The binder covers one face of a cold-shock DNA-binding domain protein from Rhodospirillales, where strands carrying aromatic side chains are bordered by lysines and polar loops. The binder is a nanobody of 125 residues.

Target sequence: MAFGTVKWFNATKGYGFIQPEDGSKDVFLHVSDVQRSGLREPREGERLQYDLQQGQQGKVSATNLRQA

Starting binder sequence: QVQLQESGGGLVQAGGSLRLSCTTSGFTSDDYFDSWFRQAPGEEREFVGEILWPYGFERYADSVKGRFTISRDNAKNTFYLQMNSLKTEDTAVYYCARVKLDPNKRLDEEDYGPWGQGTQVTVSS

Structure prediction before any mutation:
């Protein structure tokens, strides 16, 4: 479980990044996880609670998104 | 010199399948959206689909969703477009393309590239 702020979200391509509050590296955010979480399109500056999902080669992305 | 090369196009009957390939000798460890576009005569090039392999994410145009799938073979520096249940409206020149993922840059959709030469897909009824 983590908290972060939407850095930006590109609605056309359906992805963006979250800047974690703990200062760790930016976390990838895909529209499919936004939709799966039942959220509207993220706005720059919006604070979110999320879990980290492990991808390939040590990459991580945000999942199970919640308004913080 | 880095080139994208499409292959696998051809003539196929409606309802048939084809697999297109996109190979480059210039693949790096950087994260890229591996993308397919197509262009029919007299039309603008249109988005077909893309994947971002390390994150396991993919996106497809509504007109091809459920019929087309993109995959990647890292050992061969190649990604693919599997086209099933082909329709005559899928007739086009198909292009592969890449855009680098950059968390510090809001990418412009017009920054796709480098483009390959294209491969013709013709679907007959």
């Amino acid at each position: 479980m983590a908290f972060g702020t939407v850095k930006w979200f590109n609605a056309t391509k359906g992805y963006g990044f979250i800047q974690p509050e703990d200062g760790s590296k930016d976390v990838f955010l895909h529209v499919s996880d936004v939709q799966r979480s039942g959220l509207r399109e993220p706005r720059e500056g919006e604070r979110l609670q999320y879990d980290l999902q492990q991808g390939q080669q040590g990459k991580v992305s945000a999942t199970n998104l919640r308004q913080a | 010199q880095v080139q994208l090369q499409e292959s696998g196009g051809g003539l196929v009957q409606a309802g048939g399948s084809l697999r297109l390939s996109c190979t480059t000798s210039g693949f790096t460890s950087d994260d890229y959206f591996d993308s397919w576009f197509r262009q029919a005569p007299g039309e603008e090039r249109e988005f077909v689909g893309e994947i971002l392999w390390p994150y396991g994410f993919e996106r497809y145009a509504d007109s091809v969703k459920g019929r087309f799938t993109i995959s990647r073979d890292n050992a061969k520096n190649t990604f693919y477009l599997q086209m099933n249940s082909l329709k005559t409206e899928d007739t086009a020149v198909y292009y592969c393309a890449r855009v680098k993922l950059d968390p510090n840059k809001r990418l412009d959709e017009e920054d796709y590239g480098p483009w390959g030469q294209g491969t013709q897909v013709t679907v007959s009824s």

Numbering runs sequentially along each chain, with no antibody scheme. At the start, the binder's CDR2 loop lies over the target's Phe28, His30 and the stretch from Gln56 to Lys59. CDR3 reaches the target's Trp8, Tyr15 and Phe17, while CDR1 meets its Lys13, Tyr15 and Lys59.

All structures and binding effects here are computed, and none is measured. Each variant is made from the parent, the best design so far, and compared with it.

## Positions 52 and 55

Relative to the parent, would L52S with Y55R be expected to raise or lower binding? Lower it, most likely. In the parent's CDR2, Leu52 and Tyr55 both rest on the target's Phe28, and Tyr55 also lies against target Lys59. With serine and arginine there, the binder cannot be placed reliably. Losing nonpolar cover for Phe28 is a plausible cause, though neither mutation is tested alone.

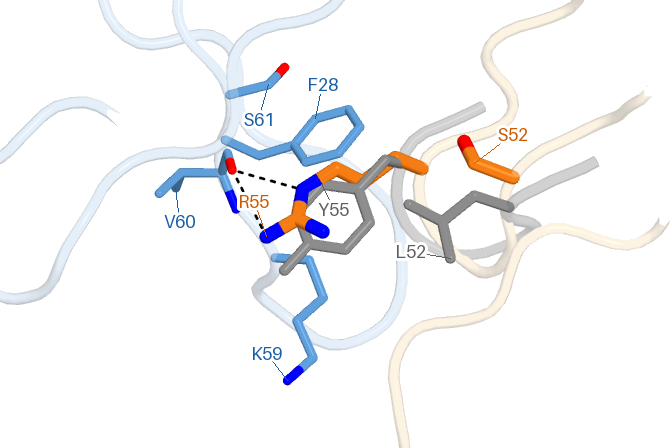
L52S and Y55R, with old side chains in gray, new ones in orange and target residues, including Phe28 and Lys59, in blue. These views use one predicted model apiece and draw its polar contacts as dashes; the discussion ignores those that don't recur across predictions.

## Position 106

Is R106P affinity-enhancing, affinity-reducing or affinity-neutral? It is predicted to be affinity-enhancing, and this variant becomes the parent. Arg106 in CDR3 leans on the target's Trp8 and forms a salt bridge with its Glu44. Proline gives up the bridge but sits against both Trp8 and target Asn10.

Nearby, binder Leu107 gains a backbone hydrogen bond to target Tyr15, and binder Glu109 replaces Glu50 as the salt-bridge partner of target Lys13, although binder Phe33 and Leu101 lose some packing. Proline's rigid ring may settle the loop in a shape that suits this surface.

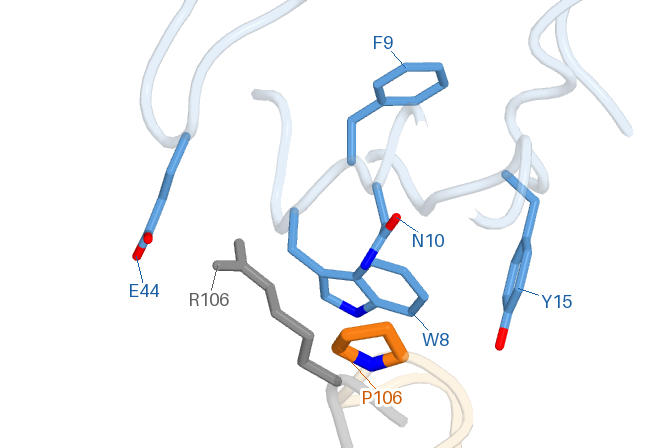
R106P beside the target's Trp8, Asn10, Tyr15 and Glu44.

## Position 102

Does D102V make the binder less effective at binding the target? Yes, less effective by prediction. Asp102 in CDR3 only grazes the target's Trp8, and valine does little more, brushing Trp8 and Phe17. However, the links from binder Leu107 to target Tyr15 and from binder Glu109 to target Lys13 disappear, suggesting that aspartate supports the loop's shape.

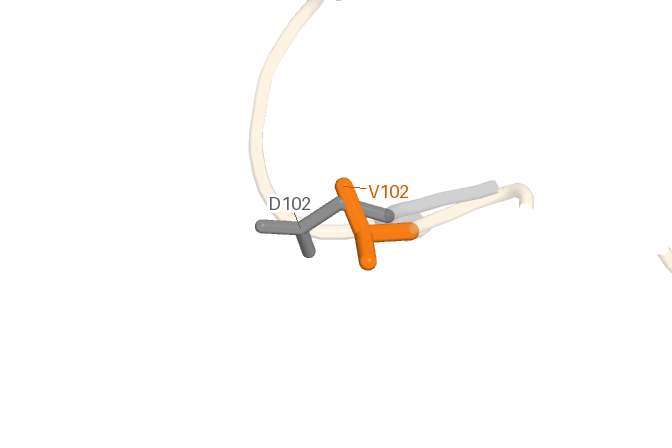
D102V, with no target residue near enough to be drawn.

## Positions 33 and 54

Does F33M with P54A reduce the binder's affinity? Yes, modelled affinity decreases. Phe33 in CDR1 packs against the target's Tyr15, which methionine hardly reaches. In CDR2, alanine keeps Pro54's contact with target Lys59 but loses its backbone hydrogen bond with target Gln56, and the neighbouring binder Trp53 leaves Gln56 and Gln57. The missing aromatic ring, a looser CDR2 or both could be responsible.

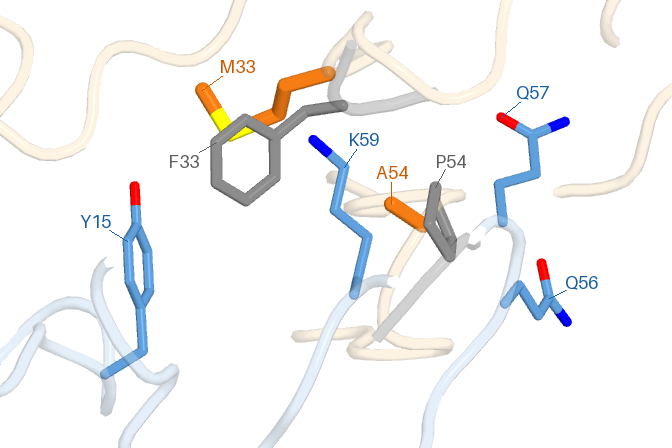
F33M and P54A with the target's Tyr15, Gln56, Gln57 and Lys59.

## Position 53

Would W53L be expected to raise or lower binding? Neither; it would likely leave binding about the same, and the parent is retained. Trp53 in CDR2 lies against the target's Gln56 and Gln57, whereas leucine just brushes Gln56. Binder Leu101 meanwhile gains contact with target Tyr15. A smaller hydrophobic side chain seems able to stand in for tryptophan.

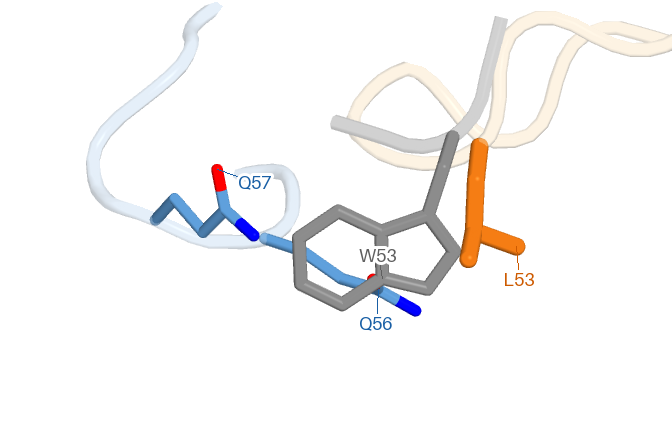
W53L next to the target's Gln56 and Gln57.

## Position 104

Does N104M count as enhancing, reducing or neutral for affinity? Reducing, according to the prediction. Asn104 in CDR3 forms a hydrogen bond with the target's Lys7. Methionine instead packs against that lysine and makes a backbone hydrogen bond to target Trp8. A long nonpolar side chain may be a poor match beside the charged lysine, even though it stays in contact.

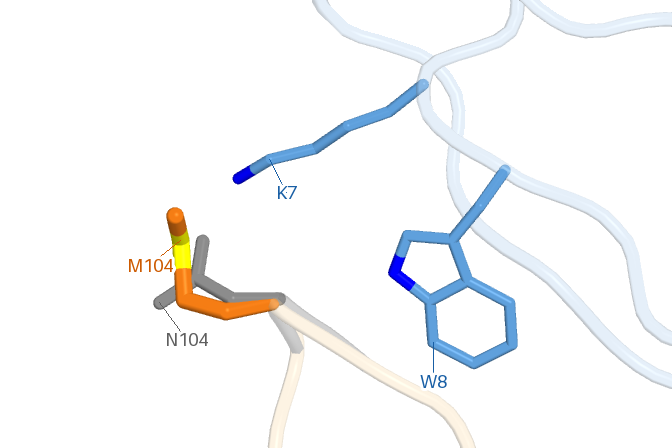
N104M beside the target's Lys7 and Trp8.

## Position 55

Does Y55V leave the binder less effective? Yes, it is expected to bind less well. Tyr55 in CDR2 spans the target's Phe28 and Lys59, while valine reaches only Phe28. The salt bridge from binder Glu109 to target Lys13 also goes. An aromatic ring can lie along a lysine's hydrocarbon stem, and valine is probably too short to do so here.

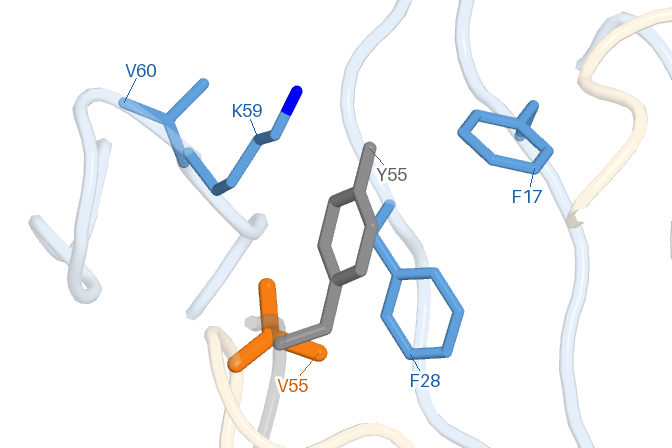
Y55V with the target's Phe17, Phe28, Lys59 and Val60.

## Position 103

Does P103I reduce affinity for the target? No, predicted affinity increases, and the mutation is carried forward. Isoleucine keeps this CDR3 position's backbone hydrogen bond to target Trp8 and its packing against target Phe17, and it extends to target Asp26 as well. With no other contacts changing, the likely explanation is that the branched side chain fills the space beside Phe17 more completely.

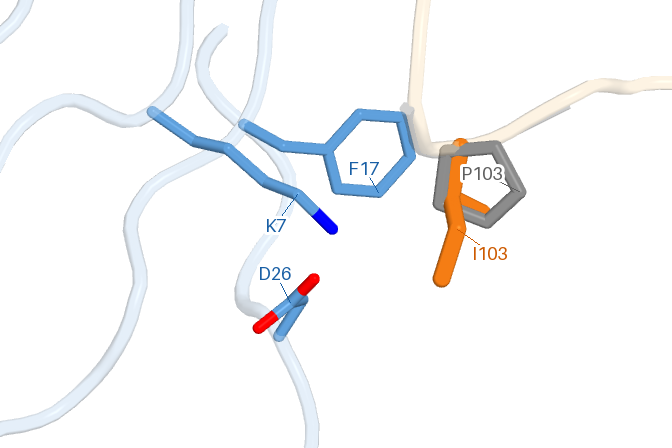
P103I among the target's Lys7, Phe17 and Asp26.

## Position 56

Compared with the parent, should G56D raise or lower binding? Probably neither: computed binding is about level, so glycine stays. Gly56 in CDR2 has no lasting contact with the target, and aspartate only skims the target's Gly55 and Gln56. There appears to be room for the side chain, but little for it to engage.

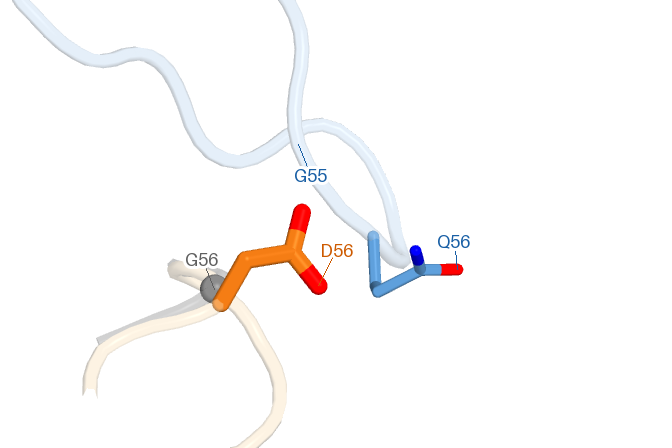
G56D near the target's Gly55 and Gln56.

## Positions 57 and 107

Is F57R with L107V affinity-enhancing, affinity-reducing or affinity-neutral? Strongly affinity-reducing, as modelled. Phe57 in CDR2 nestles among the target's Gly14, Tyr15, Phe28 and His30. Arginine keeps Phe28 and His30 and adds a salt bridge to target Asp33 and a hydrogen bond to target Gln53, but it leaves Gly14 and Tyr15. Binder Trp53 also loses its packing.

In CDR3, valine preserves Leu107's backbone hydrogen bond to target Tyr15. The contacts suggest that new polar bonds cannot replace a well-seated ring, but the two mutations are not tested separately.

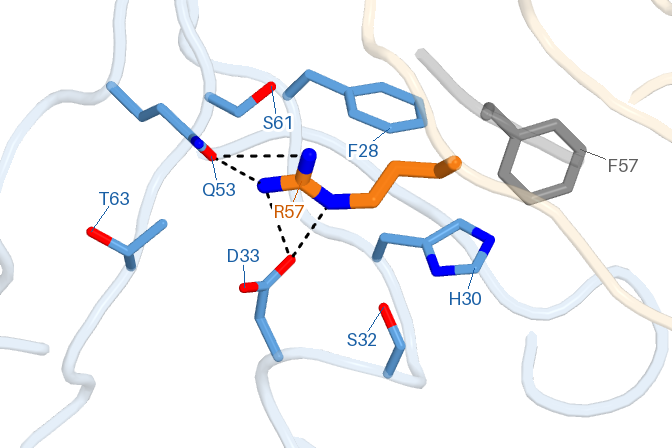
F57R with target residues including Phe28, His30, Asp33 and Gln53.

## Position 31

Does D31E make the binder less effective at binding? Yes, predicted binding is weaker. Glutamate retains the salt bridge from this CDR1 position to the target's Lys59 and adds packing against it. Yet the hydrogen bonds from binder Pro54 to target Gln56 and from binder Arg59 to target Lys13 are lost, and binder Leu107 switches its backbone bond from target Tyr15 to Lys13. The extra methylene may nudge the binder out of position.

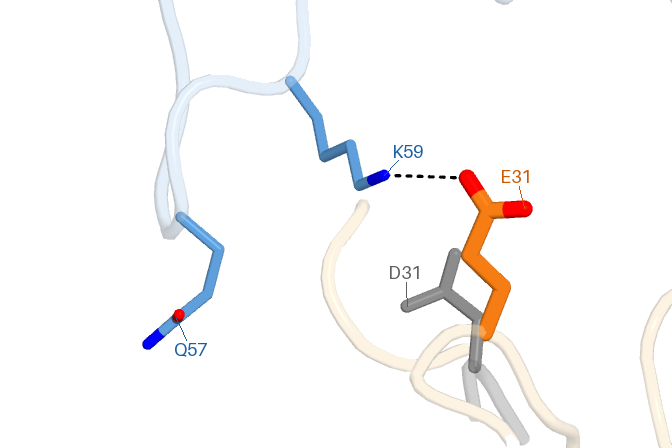
D31E beside the target's Gln57 and Lys59.

## Positions 103 and 106

Does I103P with P106Y reduce affinity? Yes, computed affinity falls. Restoring proline at binder position 103 gives up the contact with target Asp26. Tyrosine, like Pro106 before it, touches the target's Trp8 and Asn10, but binder Asn104 and Leu107 lose their backbone hydrogen bonds to the target. Undoing P103I probably contributes, which leaves the tyrosine's own effect uncertain.

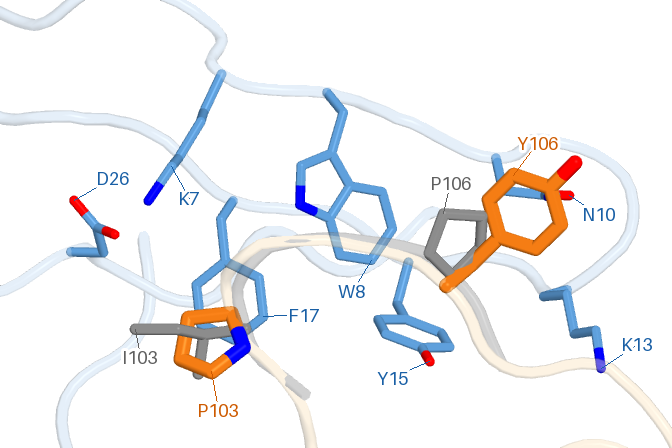
I103P and P106Y with target residues including Trp8, Asn10, Phe17 and Asp26.

## Position 54

Would P54L be expected to strengthen or weaken binding? Weaken it, most likely. Leucine still contacts the target's Lys59, but proline's backbone hydrogen bond with target Gln56 is gone. Binder Asp31 loses its salt bridge, and binder Leu52 and Trp53 lose packing. The same backbone bond disappears in the variant carrying alanine, so proline probably holds this CDR2 turn in shape.

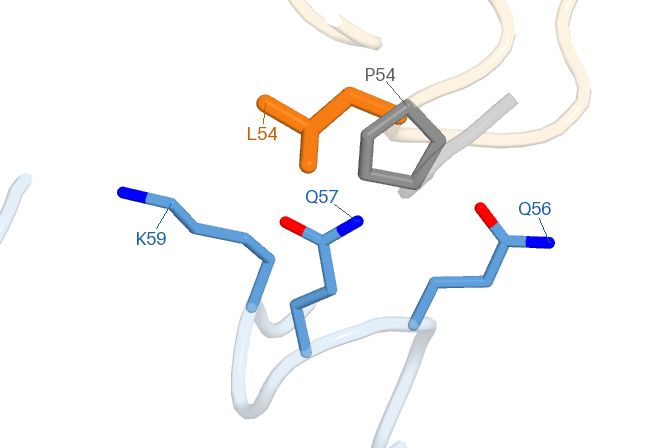
P54L against the target's Gln56, Gln57 and Lys59.

## Position 105

How should K105M be classed for affinity: enhancing, reducing or neutral? Reducing, by prediction. Lys105 in CDR3 makes only glancing contact with the target's Trp8 and Tyr15, and methionine only with Trp8, so direct contacts explain little. The effect may be indirect: binder Arg59 loses its hydrogen bond to target Lys13, and binder Leu107's backbone bond shifts from target Tyr15 to Lys13.

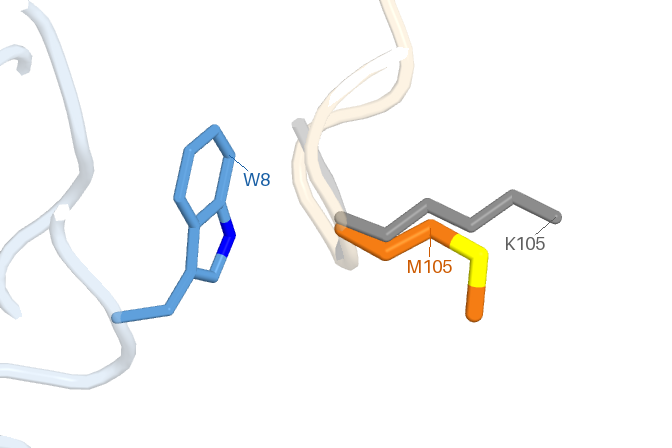
K105M near the target's Trp8.

## Positions 104 and 107

Does N104G with L107Y render the binder less effective? No, it is predicted to bind more effectively, and both CDR3 mutations enter the parent. Glycine drops Asn104's hydrogen bond to target Lys7 while keeping the backbone bond to target Trp8. Tyrosine retains Leu107's backbone bond to target Tyr15 and adds packing against both Tyr15 and target Lys13. Its broad ring plausibly suits an aromatic neighbour and a lysine stem, although this variant alone cannot divide the credit.

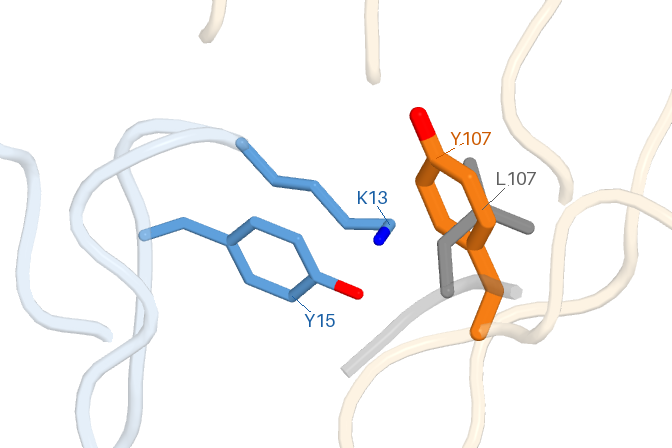
L107Y beside the target's Lys13 and Tyr15.

## Position 31 again

Does D31Y reduce the binder's affinity? Yes, predicted affinity drops sharply. Tyrosine removes the negative charge with which binder Asp31 pairs with target Lys59, and it adds considerable bulk. Either could matter, but no dependable bound arrangement emerges, so the new contacts are unknown.

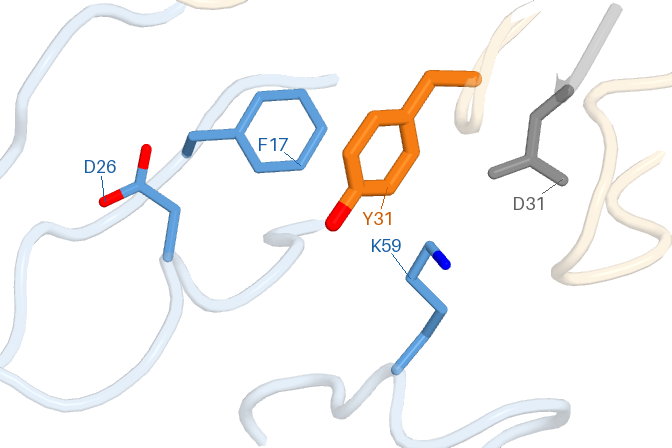
D31Y with the target's Phe17, Asp26 and Lys59.

## Position 53 again

Relative to the parent, would W53N be expected to raise or lower binding? Lower it, most likely, and by a wide margin. Binder Trp53 covers the target's Gln56 and Gln57, whereas asparagine makes no consistent contact. Since leucine is tolerated in an earlier parent despite touching little, this position seems to need some hydrophobic bulk, though not necessarily a ring.

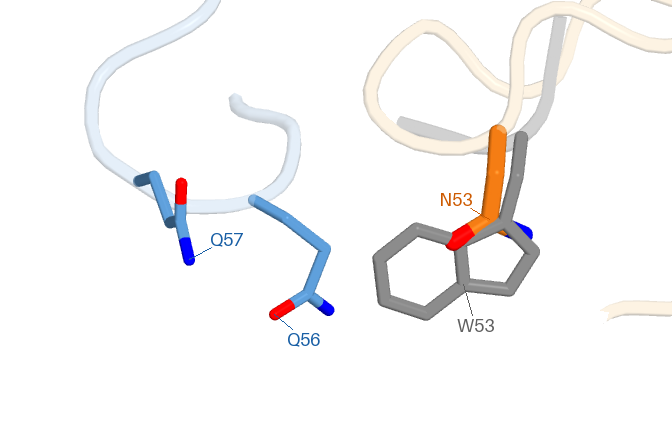
W53N near the target's Gln56 and Gln57.

## Position 107

Is Y107L enhancing, reducing or neutral for affinity? It is predicted to be strongly reducing. Leucine maintains the backbone hydrogen bond to target Tyr15 but loses the packing against that residue and target Lys13, and binder Arg59 again sits close to the like charge of Lys13. Because binder Gly104 remains, this reversal isolates the tyrosine and points to it as the source of the earlier paired gain.

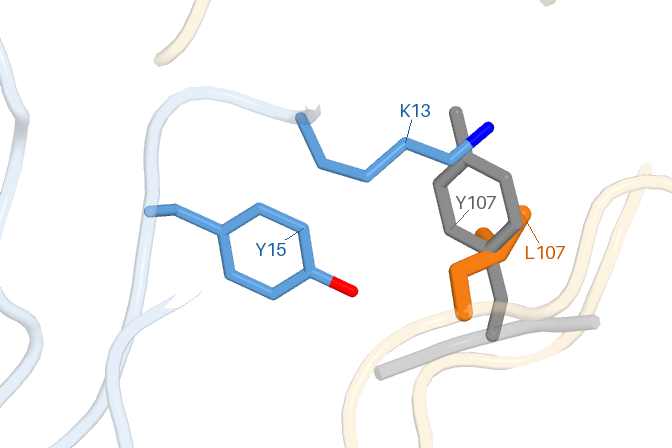
Y107L with the target's Lys13 and Tyr15.

## Positions 52 and 59

Does L52V with R59K make the binder less effective? Yes, far less effective in the prediction. In the parent's CDR2, Leu52 rests on target Phe28, while Arg59 lies against target Lys13 and hydrogen bonds to its backbone. Both replacements are chemically conservative, yet the variant has no trustworthy placement on the target. Shorter reach at either position is a possible cause.

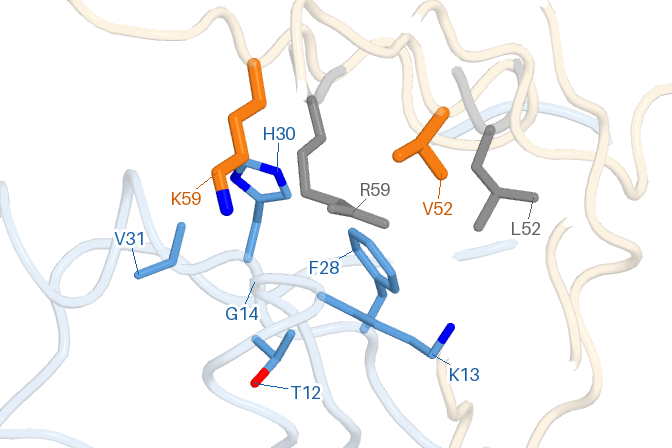
L52V and R59K with target residues including Lys13, Phe28 and His30.

## What this target wants

The best design carries P103I, N104G, R106P and L107Y, all in CDR3. Its predicted binding is far better than that of the starting design, with moderate confidence in the modelled interface.

Final binder sequence: QVQLQESGGGLVQAGGSLRLSCTTSGFTSDDYFDSWFRQAPGEEREFVGEILWPYGFERYADSVKGRFTISRDNAKNTFYLQMNSLKTEDTAVYYCARVKLDIGKPYDEEDYGPWGQGTQVTVSS

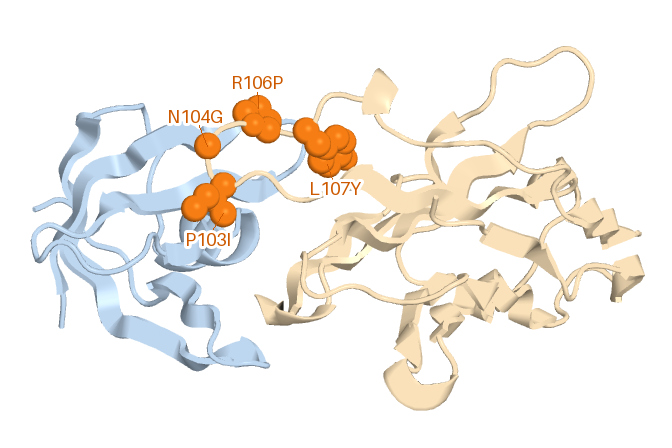
The whole final complex, with the target in pale blue, the binder in pale orange and side chains that differ from the start as orange spheres.

The predictions favor covering the target's aromatic face with rings and nonpolar side chains. In the binder's CDR3, that means a branched Ile103 on target Phe17, a rigid Pro106 on target Trp8 and Asn10, and an aromatic Tyr107 against target Lys13 and Tyr15. Backbone hydrogen bonds to Trp8 and Tyr15 accompany this packing. Binder Gly104 is carried along without evidence of a benefit of its own.

In CDR2, they favor hydrophobic bulk at position 53, proline at 54 and a tyrosine at 55 that reaches both Phe28 and Lys59 of the target. The binder's Leu52, Phe57 and Arg59, along with Phe33 in CDR1, also appear worth keeping, though each is changed only in a pair. The target's lysines take acidic partners: binder Asp31 for Lys59, where even glutamate is disfavored, and binder Glu109, never itself mutated, for Lys13.

The predictions argue against trading well-seated rings for small or charged side chains, placing methionine at binder position 104, and assuming that a conservative mutation is harmless. They also favor leaving the binder's Asp102 and Lys105 charged, since the nonpolar replacements tried lower expected binding even though these positions scarcely meet the target.